# Tuning an antibody against holo-[acyl-carrier-protein] synthase

The target is holo-[acyl-carrier-protein] synthase from a gammaproteobacterium, an enzyme that attaches the phosphopantetheine arm to acyl carrier protein. The binding site spans several helices and a loop, mixing charged and hydrophobic side chains.

Target sequence: MIIGTGIDIVEIDRFKKIKDLKGIAKKILHTNELEEFNKKVKDQTIFLAKKFAFKEAFVKALGTGFREPYYLDRIEIIKDKLGKPSIIAHEEAKKEFEDLGITKAHVSLSDTENYVVAFVVLET

The binder is an antibody Fv, numbered sequentially along each chain. Its residues are marked VH or VL, and unmarked residues belong to the target.

Starting design: VH: EVQLQQSGAELVRPGASVKLSCTTSGFSVINLIIHWVKQRPEQGLEWIGRLNLRRGRLKYDPKFQGKATITVDTSSNTAYLHLSSLTSEDTAVYYCDGKHVNGSEDYWGPGTSVTVSS VL: DIVMTQSPSSLTVTTGEKVTMTCKSSQSLYKDDPEKQSITWYQQKPGQSPKLLIYWTFLQYSGVPDRFTGSGSGTDFTLSISGVQAEDLAVYYCQNFSKNTATFGAGTKLELK

Co-folded model of the target and the binder:
Amino acid sequence: MIIGTGIDIVEIDRFKKIKDLKGIAKKILHTNELEEFNKKVKDQTIFLAKKFAFKEAFVKALGTGFREPYYLDRIEIIKDKLGKPSIIAHEEAKKEFEDLGITKAHVSLSDTENYVVAFVVLET
Amino acid sequence: EVQLQQSGAELVRPGASVKLSCTTSGFSVINLIIHWVKQRPEQGLEWIGRLNLRRGRLKYDPKFQGKATITVDTSSNTAYLHLSSLTSEDTAVYYCDGKHVNGSEDYWGPGTSVTVSS
Amino acid sequence: DIVMTQSPSSLTVTTGEKVTMTCKSSQSLYKDDPEKQSITWYQQKPGQSPKLLIYWTFLQYSGVPDRFTGSGSGTDFTLSISGVQAEDLAVYYCQNFSKNTATFGAGTKLELK
């Protein structure tokens, strides 16, 4: 049963304008994602925009809004061998998944030069 | 286009109650997390509380426990703020603020003036 | 309880000047990693409703001019306006979303000389 859906579109230029990109990355990225972010020589901006779009879409699917930021850094976006994205919920977010009976989270992303679109579906 | 419309000014006596309304247009109120914010004359903003009807989550600032009650009627697309046992300290403008559950959008109503006069 | 302290309480400036105002939270939700704390900035022009200006400490809301920038780390946050314009005359409020409640600062009033 689908209990929530979320979609987000992110203009990549928003992130190009941020003076302290590392500062916002620390606020929204899981520790593993932050390590990956810090290792990038270039493309930190697009990396962060993609992660933000996924996490924003995920928060929207939960219906909690961005007013509860604890869950963003507790959500890790990973890829399988074929590059298909998926979500791992950690700590407080994992407890929320269990409390809501969430068994599956489906994610998809598409991007252009200027925009990223992320889509999330949550199932019980 | 989404808009929040708020009910008109209220002049009420101490001890009375008042029910303020915030009507959404452009989409269903269930798609908003409704916040209420108080602003006394020449003062700053005070957060009263919020209702996320879709998730069944209701929170109040402790200062407003027992003073304020937030409800939503989806059939009329209207959120309400009920204020009880009014005193002069309740004289203020009351804003509704609708934050989209599925987006980053943030919508503010124009505010409702409540004057408590003995 | 989280207290949001804004300073200064008012600023008087000339158009074209750069202004900076601060917001300090009394504690962080993230004691192990205070850098994860974030705040929101609102602008309230005279006679108007508040409007969202900056969220996640850094991100401009839709339609907000580029001259508005947010920054901060730990419990200390800053809103800067590069090249103040007459339309920027307002009270600016910060807000923290601690523990499912929201707390506004007392505001910083921006005025022209």

Every structure and binding outcome here is a computational prediction, not a measurement. Each step alters the working design, the best so far, and is compared with it.

## Step 1: VH Arg55Ala/VH Asn102Gln/VL Lys36Leu

Problem: What happens when CDR-H2 and CDR-L1 each lose a positive charge and a CDR-H3 amide lengthens?

Solution: The variant ranks lower and is dropped. Beforehand, VH Arg55 hydrogen-bonds to the Leu62 backbone, VH Asn102 grazes Lys60, and VL Lys36 forms a salt bridge with Asp73. Alanine and leucine side chains cannot make such polar bonds, which may explain the decline, but the variant has no reliable pose and no single change can be blamed.

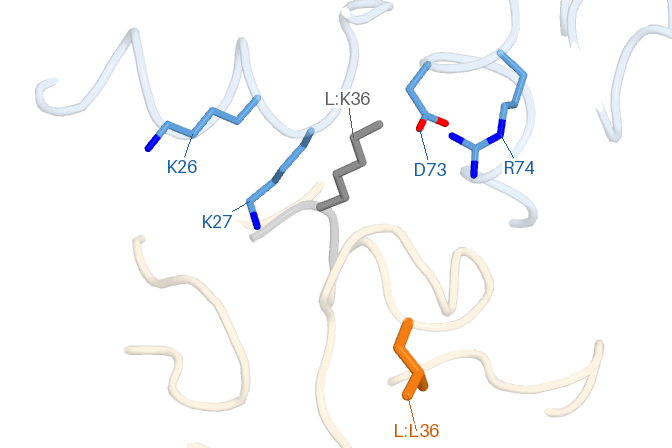
VL Lys36Leu, laid onto the earlier pose near Lys26, Lys27, Asp73 and Arg74, with the old side chain gray, the new one orange and target residues blue. Each close-up shows one of several predicted models, with close polar atoms joined by dashes; the text goes by what most predictions agree on, which may be fewer bonds.

## Step 2: VL Ser38Val

Problem: How does a small hydrophobic residue fare in place of this CDR-L1 serine?

Solution: Computed binding goes up, and VL Val38 joins the working design. Both residues rest against Lys27, while VL Phe58 loses contact with Asp20. Valine may suit the hydrocarbon stem of lysine better, though the contacts alone do not explain the gain.

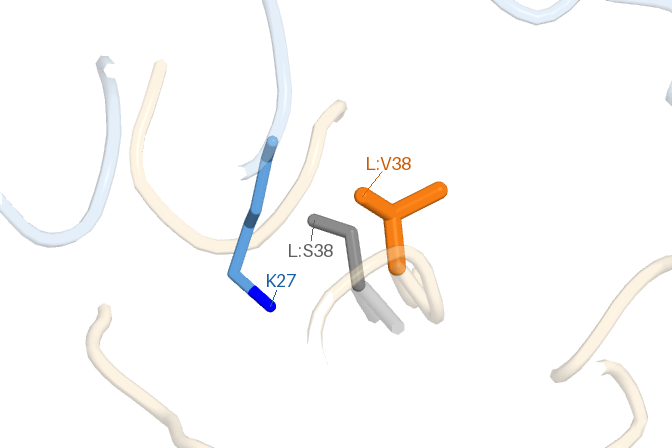
VL Ser38Val beside Lys27.

## Step 3: VH Asn52Ser/VH Ser104Lys/VL Lys36Tyr

Problem: What follows from a shorter CDR-H2 residue, a lysine in CDR-H3 and an aromatic ring in CDR-L1?

Solution: Predicted affinity decreases, so none is kept. VH Ser52 preserves the hydrogen bond to the Gly63 backbone, and VH Lys104 gains a salt bridge with Asp8. VL Tyr36 still touches Asp73 but cannot pair with its charge. The pose shifts and VL Tyr55 loses its hydrogen bond to Arg14, leaving several possible causes.

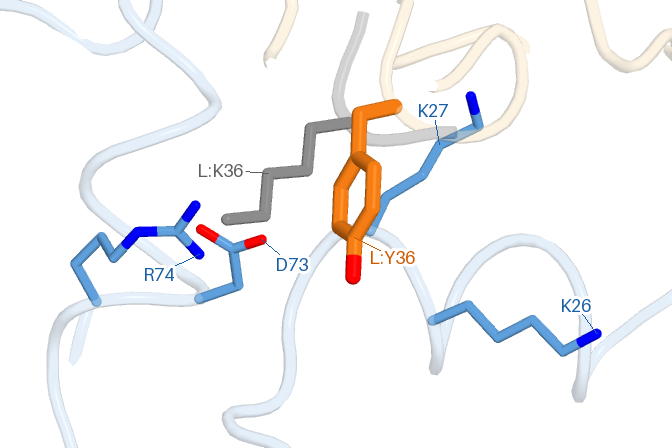
VL Lys36Tyr with Lys26, Lys27, Asp73 and Arg74.

## Step 4: VL Lys36Glu

Problem: What does reversing this CDR-L1 charge do by itself?

Solution: The change is predicted to weaken binding and is discarded. The salt bridge with Asp73 gives way to two negative charges side by side. The pose moves, and the hydrogen bonds from VL Glu35 to Lys27 and VL Tyr55 to Arg14 disappear. Although Arg74 is nearby, Asp73 appears to set the charge preference here.

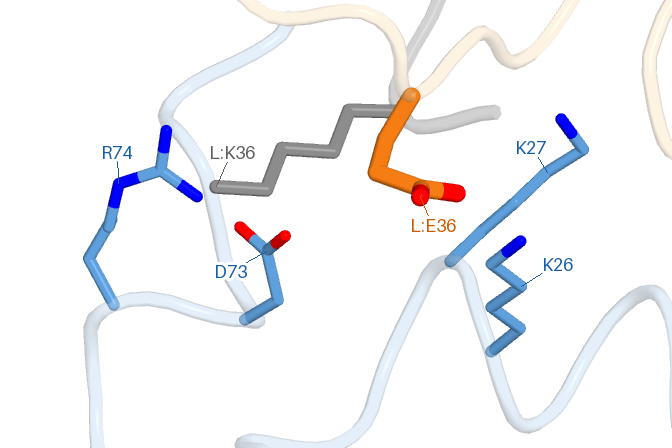
VL Lys36Glu with Lys26, Lys27, Asp73 and Arg74.

## Step 5: VL Ser98His

Problem: Does a larger side chain matter at this CDR-L3 position?

Solution: Computed binding stays about level, and the serine remains. Neither residue makes lasting contact with the target, which probably explains the indifference. Neighbouring VL Phe97 picks up a contact with Glu68, to no evident benefit.

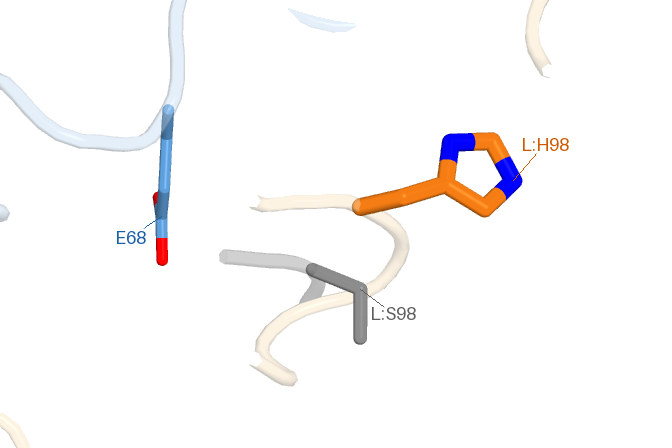
VL Ser98His and Glu68.

## Step 6: VH Arg50Gln/VH Ser104Tyr/VL Lys36Asp

Problem: How does the design respond to a neutral amide in CDR-H2, a tyrosine in CDR-H3 and an acid in CDR-L1?

Solution: It ranks far lower, and the changes are abandoned. In the working design, VH Arg50 has no persistent partner and VH Ser104 only brushes Lys60. VL Asp36 removes the salt bridge and would presumably repel Asp73, as glutamate appears to. Without a dependable pose, each change's share remains unknown.

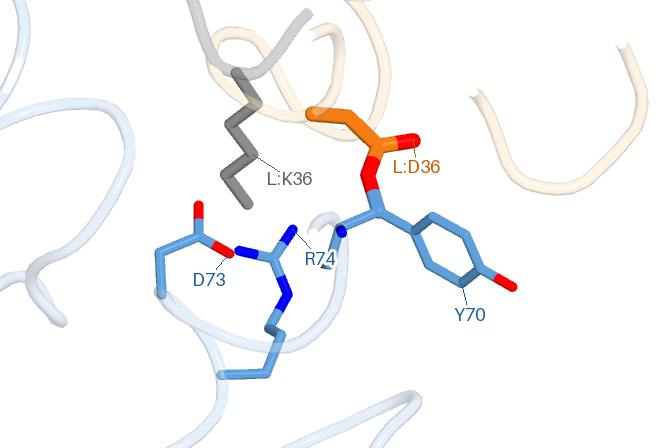
VL Lys36Asp with Tyr70, Asp73 and Arg74.

## Step 7: VL Gln37Asn/VL Gln60Leu/VL Phe97Pro

Problem: What is the effect of changing all three VL loops together?

Solution: The combination is predicted to be harmful and is set aside. VL Asn37 keeps the backbone hydrogen bond to Lys27, and VL Leu60 gains one to Arg14. VL Pro97 only skims Arg67 and Pro69, whereas phenylalanine lies against Arg67. That lost packing is one candidate, but the contacts do not settle the cause.

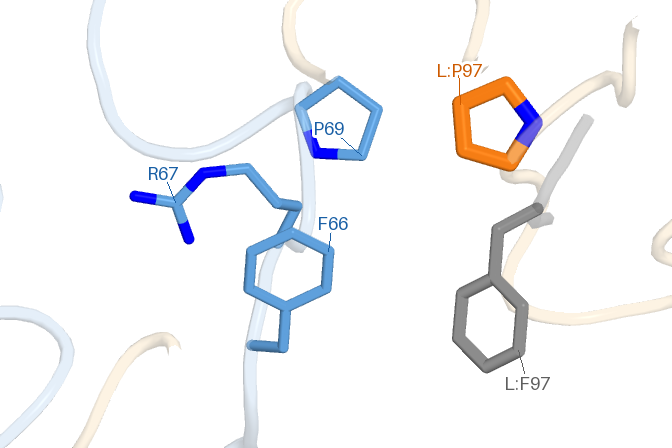
VL Phe97Pro with Phe66, Arg67 and Pro69.

## Step 8: VH Val101Ile

Problem: What does one extra carbon do in CDR-H3?

Solution: It is predicted to be harmless but no help, so valine stays. Both branched side chains lie against Gly63, and the longer one finds no new partner.

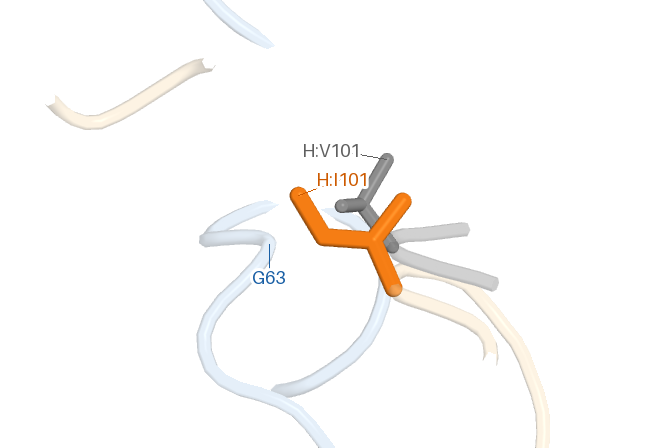
VH Val101Ile beside Gly63.

## Step 9: VH Asn102Gln

Problem: How does this CDR-H3 change from step 1 behave alone?

Solution: Predicted affinity hardly moves, and asparagine is retained. Glutamine turns glancing contacts with Thr5, Lys60 and Gly63 into a hydrogen bond to the Thr5 backbone. Such a bond may merely replace one with water. The result suggests that step 1's decline involves its other changes.

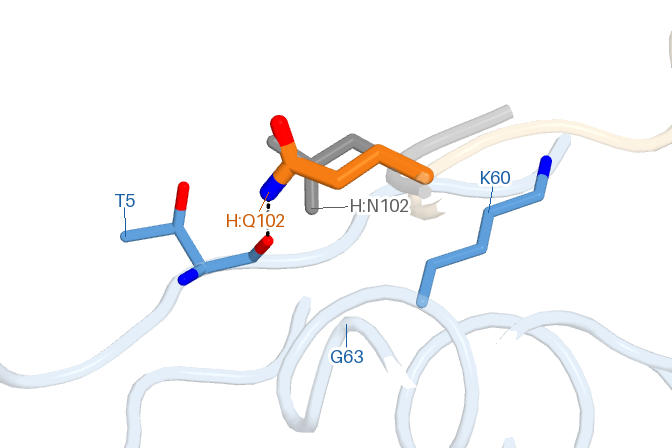
VH Asn102Gln with Thr5, Lys60 and Gly63.

## Step 10: VL Gln37Ile

Problem: What happens when this CDR-L1 amide becomes hydrophobic?

Solution: The variant ranks about the same and is not adopted. VL residue 37 bonds to Lys27 through its own backbone, which glutamine, asparagine and isoleucine all provide. New contacts from VL Trp56 to Phe52 and VL Phe97 to Glu68 bring no clear advantage.

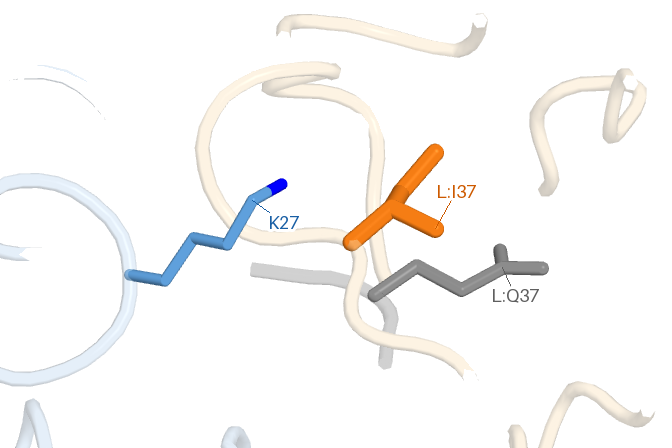
VL Gln37Ile beside Lys27.

## Step 11: VH Gly103Leu/VH Ser104Asp/VH Glu105Met

Problem: What comes of rewriting three consecutive CDR-H3 residues?

Solution: Predicted affinity increases, and all three enter the working design. The old residues have at most faint contact with Lys60. Now VH Asp104 forms a salt bridge with Lys60 and leans on Phe66, despite the like charges of nearby Asp8 and Glu56. VH Leu103 and VH Met105 lightly touch Phe66, while VH Ile33 and VL Phe97 gain contact with Glu68. The salt bridge plausibly contributes, but the credit belongs to the set.

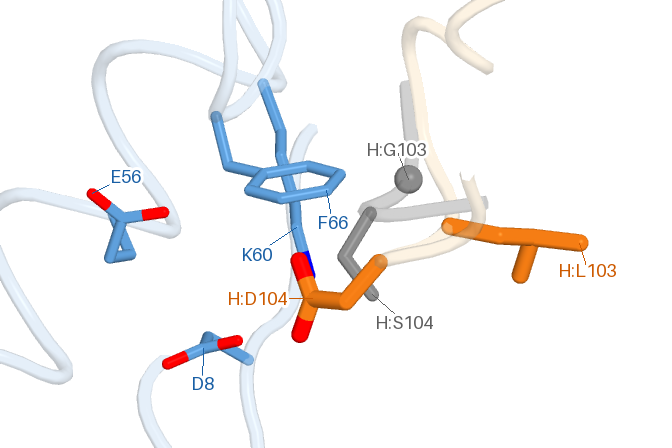
VH Ser104Asp and VH Gly103Leu with Asp8, Glu56, Lys60 and Phe66.

## Step 12: VL Phe97Pro

Problem: What does this CDR-L3 proline do on its own?

Solution: Computed binding is essentially unchanged, so phenylalanine stays. Its packing against Arg67, Glu68 and Pro69 shrinks to a slight touch on Arg67. The ring therefore seems dispensable here, which casts doubt on it as the sole cause in step 7, although the working design has since changed.

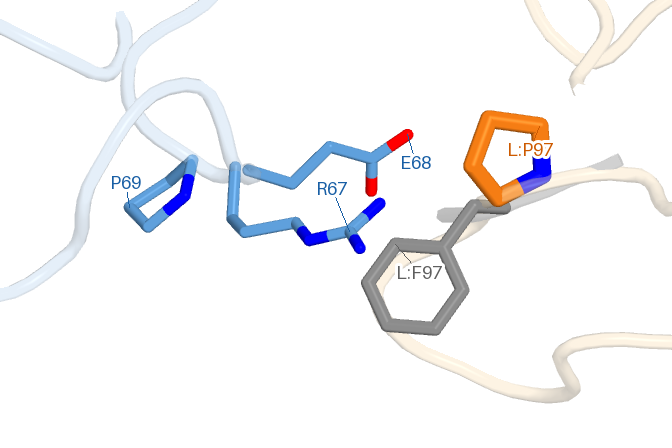
VL Phe97Pro with Arg67, Glu68 and Pro69.

## Step 13: VL Asp33Ser

Problem: Does removing this negative charge from CDR-L1 matter?

Solution: The change is predicted to be neutral and is not carried forward. Neither residue engages the target steadily, so there is probably little to gain or lose. VH Asp104 slips away from Phe66 without apparent cost.

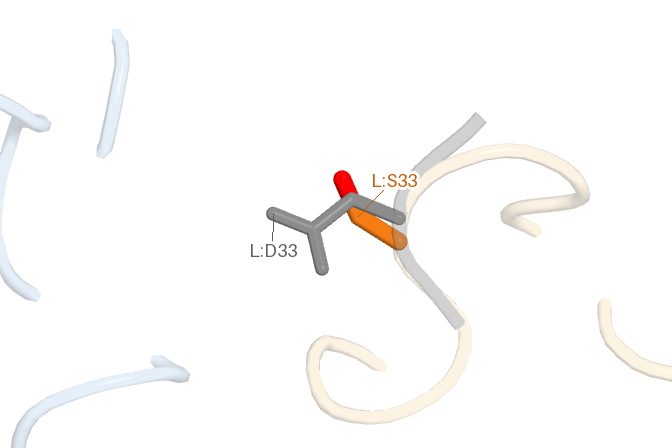
VL Asp33Ser, with no target residue close enough to be drawn.

## Step 14: VL Thr57Asp

Problem: How does an acid fare at this CDR-L2 position?

Solution: It is predicted to strengthen binding and becomes part of the working design. Threonine simply rests against Lys27, whereas aspartate forms a salt bridge with it and touches Ile24. Next door, VL Trp56 gains Phe52 and VL Phe58 gains Phe15. Charge pairing and added aromatic packing apparently outweigh the losses, which include the backbone bond from VL Glu35 to Lys27.

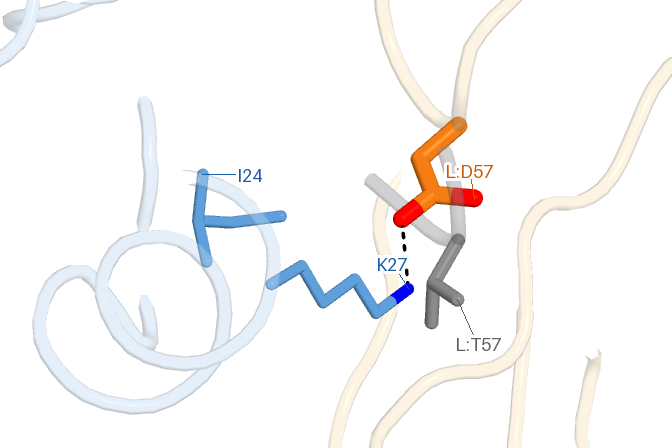
VL Thr57Asp with Ile24 and Lys27.

## Step 15: VH Lys99Gln

Problem: What happens when this CDR-H3 lysine becomes a neutral amide?

Solution: The ranking holds roughly steady, and lysine remains. Glutamine keeps the packing against Arg67 and adds a hydrogen bond, while VH Asp97 and VH Asp106 form salt bridges with that arginine. VL Gln60 loses its backbone bond to Arg14. The cost of stripping water from these charges may offset the new bonds.

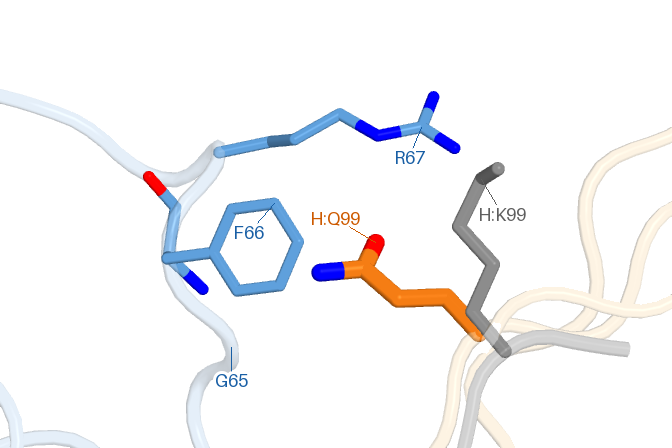
VH Lys99Gln with Gly65, Phe66 and Arg67.

## Step 16: VH Lys99Gln/VL Asp33Ser/VL Gln60Leu

Problem: What do these previously tried changes do in combination?

Solution: Predicted affinity is again about the same, and the working design stands. VH Gln99 hydrogen-bonds to Arg67 and also meets Phe66, while VH His35 and VH Asp97 engage Arg67. VL Ser33 stays clear of the target, and VL Leu60 has only a faint contact in place of the backbone bond to Arg14. Extra bonds around Arg67 once more bring no net gain.

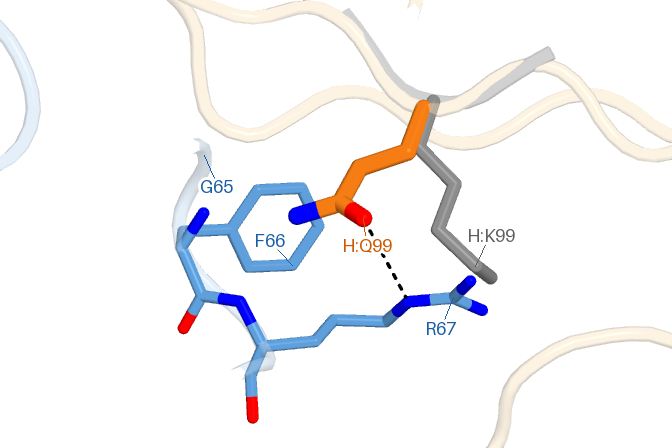
VH Lys99Gln with Gly65, Phe66 and Arg67.

## The resulting design

The best design carries VH Gly103Leu/VH Ser104Asp/VH Glu105Met and VL Ser38Val/VL Thr57Asp. It ranks far higher than the start, and its interface is predicted with confidence.

Final design: VH: EVQLQQSGAELVRPGASVKLSCTTSGFSVINLIIHWVKQRPEQGLEWIGRLNLRRGRLKYDPKFQGKATITVDTSSNTAYLHLSSLTSEDTAVYYCDGKHVNLDMDYWGPGTSVTVSS VL: DIVMTQSPSSLTVTTGEKVTMTCKSSQSLYKDDPEKQVITWYQQKPGQSPKLLIYWDFLQYSGVPDRFTGSGSGTDFTLSISGVQAEDLAVYYCQNFSKNTATFGAGTKLELK

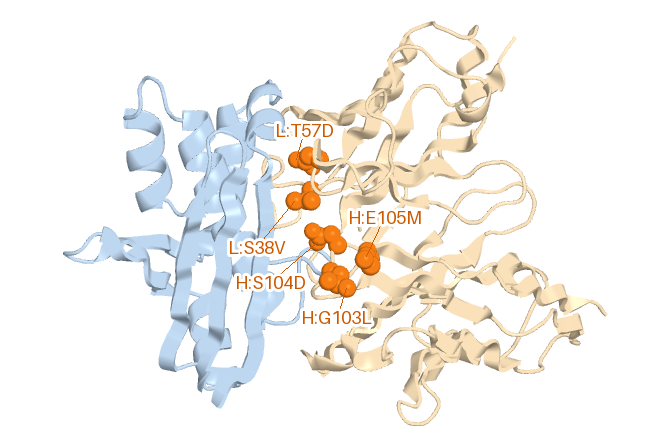
The final complex, with the target pale blue, the binder pale orange and side chains that differ from the start as orange spheres.

## What this target wants

The predictions favor well-placed complementary charges: an acid at VL 57 for Lys27 and a lysine at VL 36 for Asp73. They also favor valine at VL 38 and, as a set, leucine, aspartate and methionine at VH 103 to 105, where the aspartate pairs with Lys60 and Arg67.

In the final model, aromatic VL Trp56 and VL Phe58 cover a hydrophobic patch including Phe15, Ile24, Ile28 and Phe52, and VL Tyr30 lies against Tyr70 and Tyr71. Arginines at VH 50, 55 and 57 meet Glu68 and Glu96. None of these is changed alone, so their importance is inferred from contacts.

Single changes at VL 33, 37, 97 and 98 and VH 99, 101 and 102 make little predicted difference, even when they add hydrogen bonds. The clearest thing to avoid is replacing VL Lys36, especially with an acid: every variant lacking that lysine ranks lower.